# Minibinder replacements against a 4Fe-4S dicluster protein

Target, a 4Fe-4S dicluster domain-containing protein from Ellagibacter isourolithinifaciens (possibly one domain of it): MTGKAMLLDYQWCTGCHSCEVACQMEHGYKDGRSGVVVSTIGPWDLDDGMWQYDNVVNFTNLCDFCAGRAALGKGPSCVQHCQANALKFGDPLELAVEAASGHKKLLIVP

Starting minibinder, 88 residues: GELIIQVLMKSPEDLLEIFREVPPNIAEVIDIDPNLNSIRIKVKKGYDFEKILRIIERAKRRIARKKGVSLSEVKRELRRYALNKLNQ

Computed backbone of the complex, before any changes:
Amino acid sequence: MTGKAMLLDYQWCTGCHSCEVACQMEHGYKDGRSGVVVSTIGPWDLDDGMWQYDNVVNFTNLCDFCAGRAALGKGPSCVQHCQANALKFGDPLELAVEAASGHKKLLIVP
Amino acid sequence: GELIIQVLMKSPEDLLEIFREVPPNIAEVIDIDPNLNSIRIKVKKGYDFEKILRIIERAKRRIARKKGVSLSEVKRELRRYALNKLNQ
């Protein structure tokens, strides 16, 4: 494995959009473009009396996983600014093991 | 739980190589989105995660060296995949 991967654990995402702002500031986007976008699912009742309310972080084609920051030894700006710790960036195999350990986790391979 | 991998590509034609490389006994392609240039793969718990990750990495390297699958061919193959999934 020569690359890095992103882990999204969206059970912790609060929907605060800080990752979007961090991406926009890092790359100088001005017109609402972003490498990350947060979507809200719900809130609504499920058939069995359970409740769905989730916030999910999506990566767009503008995301370069902060290659410029990586050249300076830094991690992605969205990861640094996620106070809920819903995003991790690192070794693909280590993150794959973590992603498989529970629910609402996605391994994202650039 | 099960490992779900979302592979991000730079163009829709790149999705064909990843789709063709997924071994059906280890993992299942559960979604292909040509608008986001992404493919989602579900790997069953207990299978060798390093193997599927290496398959994905190898396919991405091959795509980076290779060019020439037309957009029309990519769209045709994705439609065939969708029709096969409906028949399962």
């Amino acid at each position: 494995m020569t690359g890095k991967a992103m882990l999204l654990d969206y059970q912790w995402c609060t929907g605060c959009h800080s990752c979007e702002v961090a991406c926009q500031m890092e790359h100088g986007y001005k017109d609402g473009r972003s490498g990350v976008v947060v979507s809200t699912i719900g809130p609504w009742d499920l058939d069995d009396g359970m409740w769905q309310y989730d916030n999910v972080v999506n990566f767009t084609n503008l995301c370069d996983f902060c290659a410029g920051r990586a050249a300076l030894g830094k991690g992605p700006s969205c990861v640094q600014h996620c106070q809920a710790n819903a995003l991790k960036f690192g070794d693909p195999l280590e993150l794959a093991v973590e992603a498989a350990s529970g629910h609402k986790k996605l391994l994202i391979v650039p | 739980g099960e490992l779900i991998i979302q592979v991000l590509m730079k163009s829709p034609e790149d999705l064909l190589e990843i789709f063709r490389e997924v071994p059906p006994n280890i993992a299942e392609v559960i979604d292909i989105d040509p608008n986001l240039n992404s493919i989602r793969i579900k790997v069953k718990k207990g299978y060798d995660f390093e193997k599927i990750l290496r398959i994905i990495e190898r396919a991405k390297r091959r795509i980076a060296r290779k060019k020439g699958v037309s957009l029309s061919e990519v769209k045709r193959e994705l439609r065939r995949y969708a029709l096969n999934k409906l028949n399962q």

The binder's first strand pairs with a target strand through backbone hydrogen bonds to Leu107 and Val109. Its second helix rests against a nonpolar helical patch formed by target Pro92, Leu93, Ala96, Val97 and Ala100.

All structures and all effects on binding described here are computed, not measured. Each variant is built from and compared with the reference, the best design so far.

## The paired strand and the neighboring helix

E50F replaces binder Glu50, which lies against target Leu93. In the modelled complex, this variant binds far less favorably than the reference. No reliable pose emerges; a rigid aromatic ring may fit here less easily than a flexible polar chain.

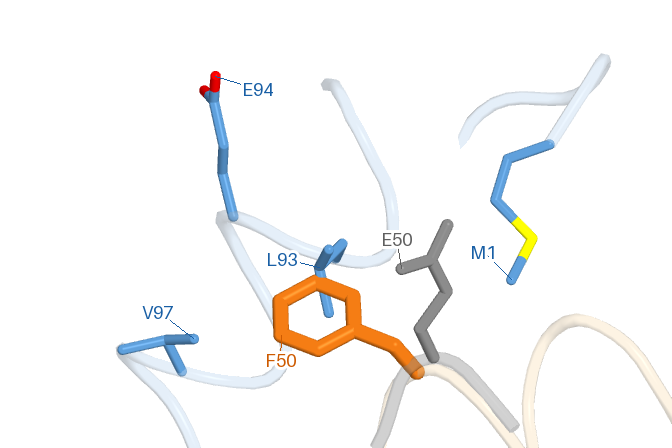
E50F laid onto the earlier pose, with the old side chain gray, the new one orange and target Met1, Leu93, Glu94 and Val97 blue. These views use one predicted model apiece and draw its polar contacts as dashes; the text counts only contacts that most of the models share.

Here I5V, L8R, L53E and E57R are examined together. Binder Ile5 touches target Leu107 and Val109, Leu8 touches Phe65 and Ile108, Leu53 touches Met1, Pro92 and Leu93, and Glu57 contacts Met1 and Thr2. Predicted binding is greatly diminished, and the binder's placement becomes uncertain. Putting charges at two nonpolar contacts is a plausible cause.

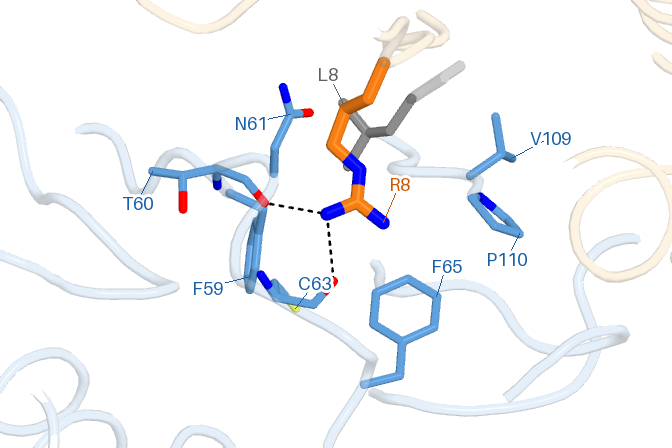
L8R with target Phe59, Asn61, Phe65 and Val109.

Next come Q6D, V7L, I32L and E77L. Binder Gln6 pairs with the target strand, Val7 grazes target Val109, and Ile32 and Glu77 have no lasting contact. The set seems to hurt predicted binding badly, leaving no dependable pose. Aspartate's low strand propensity may contribute, though no replacement is isolated.

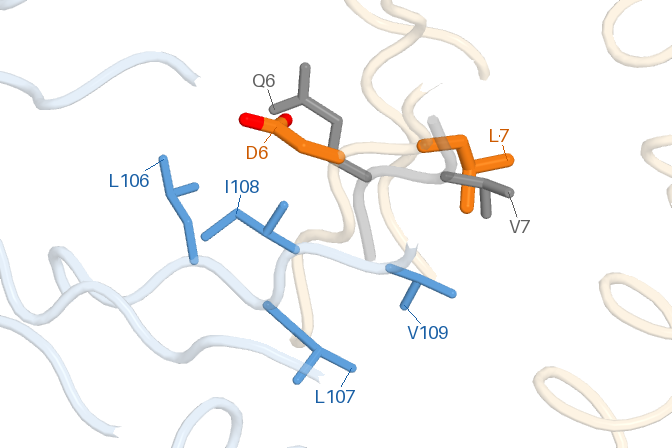
Q6D and V7L beside target Leu106 through Val109.

Q6E alone changes binder Gln6, whose backbone bonds to target Leu107 and Val109. The variant is predicted to bind more favorably and becomes the reference. Those bonds persist, while binder Leu36 gains contact with target Thr60 and binder Leu3 loses target Ala99. These contacts do not clearly explain the gain.

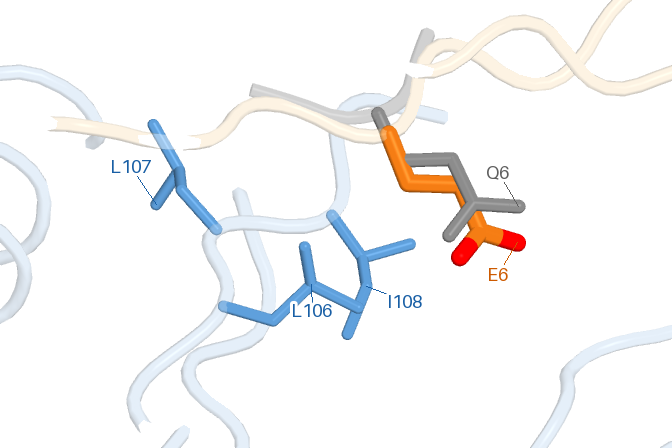
Q6E beside target Leu106, Leu107 and Ile108.

K60R is examined at binder Lys60, which hydrogen-bonds to the backbone of target Pro110. Computed binding is sharply diminished. Arginine keeps that bond, adds one to the Val109 backbone and leans on Pro110, so the contacts leave the loss unexplained.

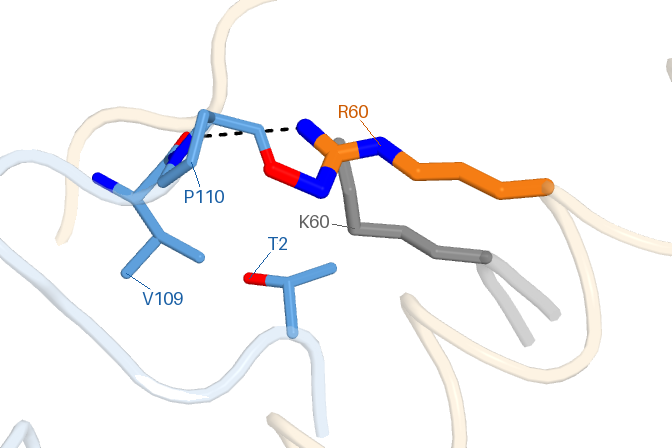
K60R with target Thr2, Val109 and Pro110.

F49R, E50Q, L53K and L78P come together. Binder Phe49 covers target Ala96, Val97 and Ala100, Glu50 and Leu53 share target Leu93, and Leu78 has no regular partner. The combination appears very harmful to predicted binding, and no clear pose remains. The nonpolar target helix probably accommodates the two new charges poorly.

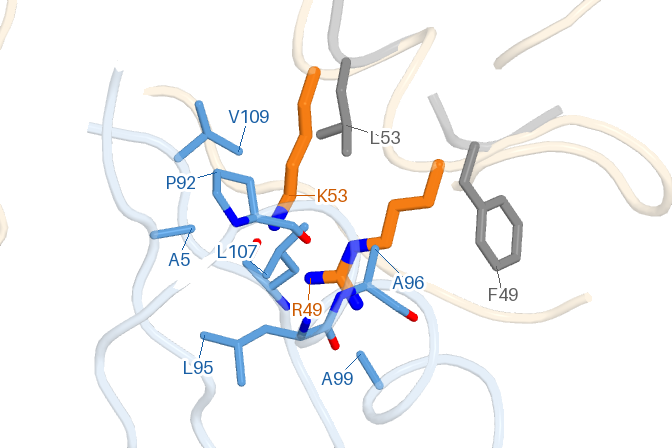
L53K and F49R laid onto the earlier pose, near target Pro92, Leu95, Ala96 and Leu107.

L53G removes the binder side chain that meets target Met1, Pro92 and Leu93. The modelled variant binds far less favorably than the reference and has no settled placement. Glycine likely costs both hydrophobic packing and helix stability.

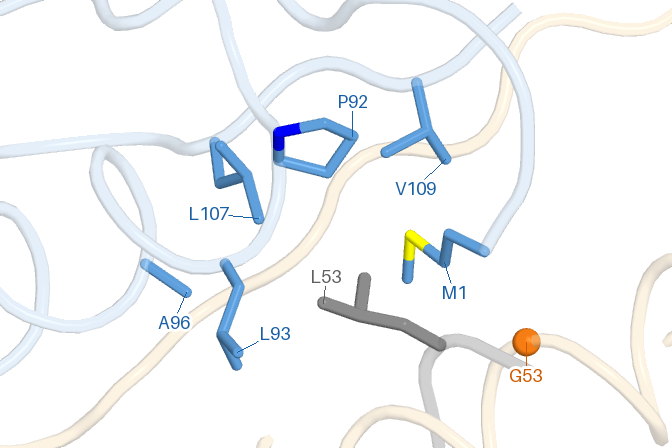
L53G with target Met1, Pro92, Leu93 and Ala96.

## The central contacts and surrounding loops

Here the replacements are L3Y, E6F, M9L and N37Q. Binder Leu3 touches target Ala96, Glu6 pairs with the target strand, and the Met9 backbone and Asn37 hydrogen-bond to target Asn61. Predicted binding falls steeply, with no trustworthy pose. The two aromatic rings might crowd the strand pairing, but the individual effects cannot be separated.

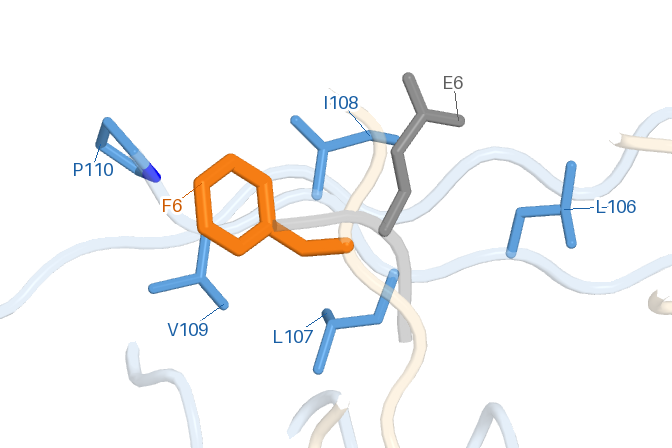
E6F beside target Leu106 through Pro110.

Another variant combines N35D, E50K, E77D and R79G. Of the original binder residues, only Glu50 has a consistent partner, target Leu93. The set seems to help predicted binding, and all four replacements enter the reference. Lys50 still lies against Leu93, Asp35 brushes target Asn61, and Asp77 and Gly79 make no lasting contact.

The pose also shifts: binder Glu6 now meets target Ile108, Lys75 meets target Pro110, and Arg76 bonds to the backbone of target Thr60. This repositioning may underlie the gain, which cannot be credited to any single replacement.

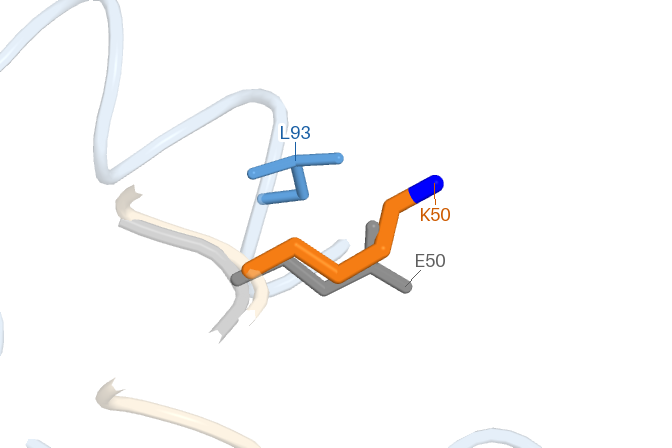
E50K beside target Leu93.

I5A, F49M, A82P and N87T span several contacts. Binder Ile5 rests on the target strand and Phe49 on the helical patch, while Ala82 touches target Ala70 and Asn87 bonds to target Lys4. The variant is computed to bind far less favorably, without a reliable pose. Reduced nonpolar packing and a proline within the third helix could both contribute.

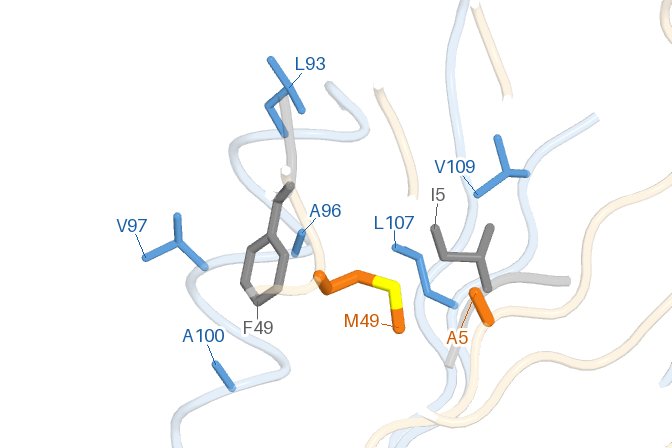
F49M and I5A with target Ala96, Val97, Ala100, Leu107 and Val109.

R76Y is examined in a binder loop, where Arg76 bonds to the backbones of target Thr60 and Cys63 and lies against Asn61 and Pro110. Predicted binding is greatly diminished, and the pose is unresolved. Tyrosine probably cannot reproduce arginine's reach and multiple hydrogen-bond donors.

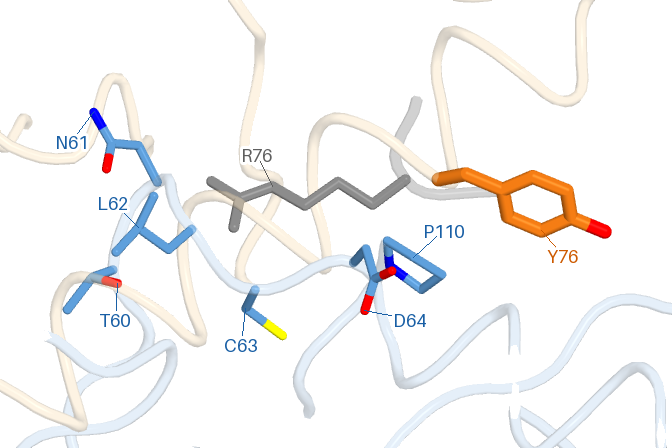
R76Y laid onto the earlier pose, with target Thr60, Asn61, Cys63 and Pro110.

## The binder's third helix

K85P replaces binder Lys85, which only skims target Ala70 through Gly73. It seems to hurt predicted binding. Pro85 has no regular partner, and contacts rearrange elsewhere: binder Arg76 gains target Phe65, for example, while binder Ile5 loses Leu107 and Phe49 loses Ala100. Proline lacks a backbone amide hydrogen and may distort the helix, changing how the binder sits.

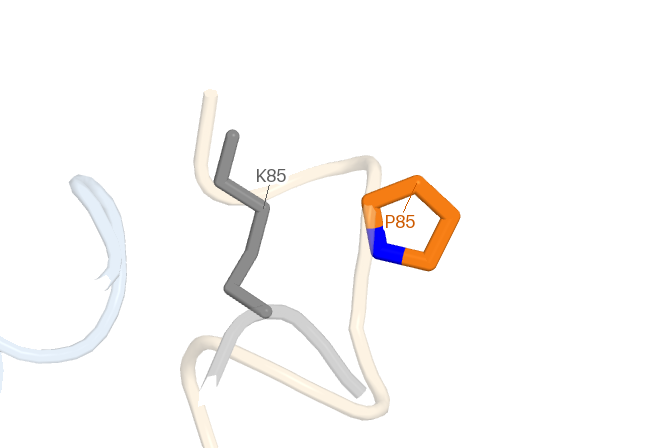
K85P with the old binder laid onto the new pose and no target residue near enough to draw.

## Around the target's terminal strand

K60Y replaces the binder lysine that bonds to the backbone of target Pro110. In the modelled complex, the variant binds far less favorably and finds no clear placement. The ring may be unable to position a donor where lysine does.

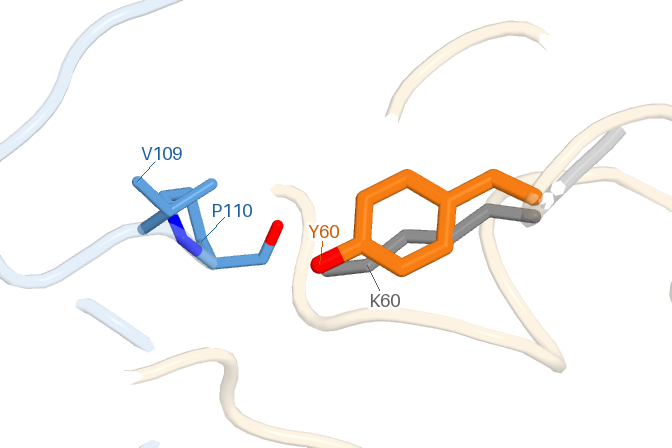
K60Y laid onto the earlier pose, beside target Val109 and Pro110.

Here K60W is examined at the same Pro110 contact. Predicted binding is much diminished, again without a dependable pose. Like tyrosine, tryptophan is presumably a poor substitute for a slender, charged chain.

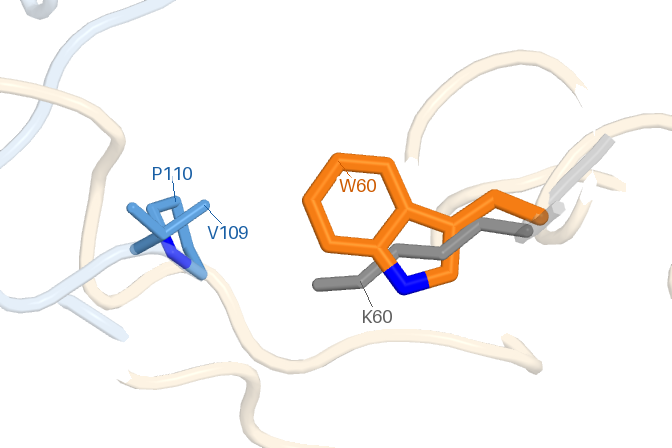
K60W laid onto the earlier pose, beside target Val109 and Pro110.

K60D reverses the charge of that Pro110 partner. It appears to hurt computed binding severely. The binder adopts a different pose, with Asp60 against target His103. Aspartate is short and cannot donate the original bond; since arginine also fares poorly, lysine's geometry may matter as well as its charge.

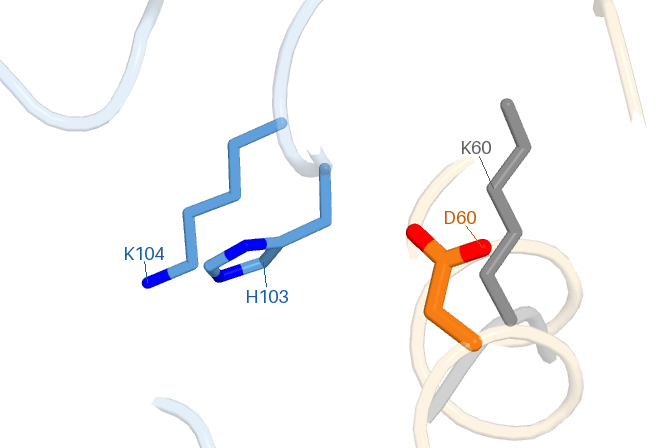
K60D with the old binder laid onto the new pose, near target His103 and Lys104.

I4R changes binder Ile4, which touches target Leu106 and pairs with the Leu107 backbone. The variant is predicted to bind about as favorably as the reference and is not carried forward. Arg4 keeps the pairing and bonds to target Tyr10, while binder Glu6 and Arg40 take up contact with Leu106. Such gains may offset lost contacts with target Phe59 and Pro110.

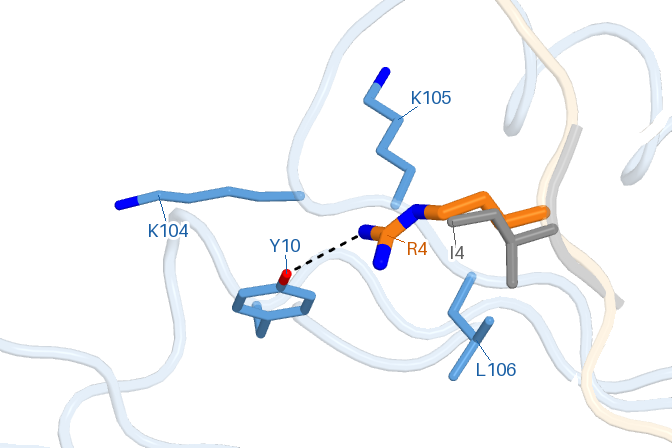
I4R with target Tyr10, Lys104, Lys105 and Leu106.

## The whole interface

The best design carries Q6E, N35D, E50K, E77D and R79G, and its predicted binding is far better than that of the start.

Final sequence: GELIIEVLMKSPEDLLEIFREVPPNIAEVIDIDPDLNSIRIKVKKGYDFKKILRIIERAKRRIARKKGVSLSEVKRDLGRYALNKLNQ

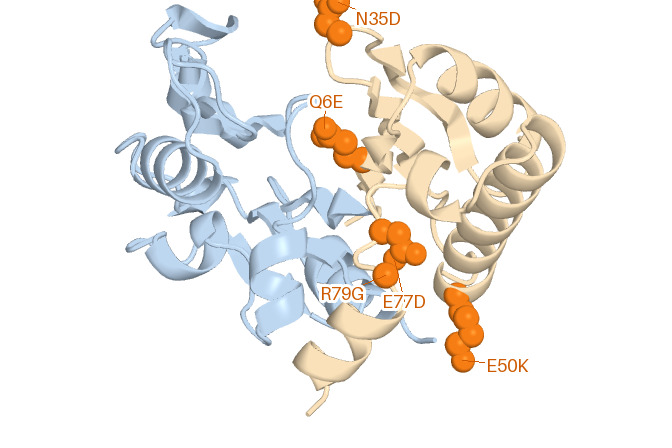
The final complex, with the target pale blue, the binder pale orange and side chains that differ from the start as orange spheres.

The predictions favor a binder strand paired with target Leu107 and Val109, with nonpolar Ile5 and Leu8 alongside and large hydrophobic Phe49 and Leu53 covering the target helix. Of these four binder residues, only Leu53 is tested alone. Binder position 6 favors glutamate over glutamine, position 4 accepts isoleucine or arginine, and position 50 accommodates flexible glutamate or lysine.

For hydrogen bonds to the target backbone, the predictions favor lysine at binder position 60 and arginine at 76. They disfavor the aromatic replacements tried at 50, 60 and 76, arginine or aspartate at 60, glycine at 53 and proline at 85. Less directly, the combined variants argue against charges at nonpolar positions 8, 49 and 53.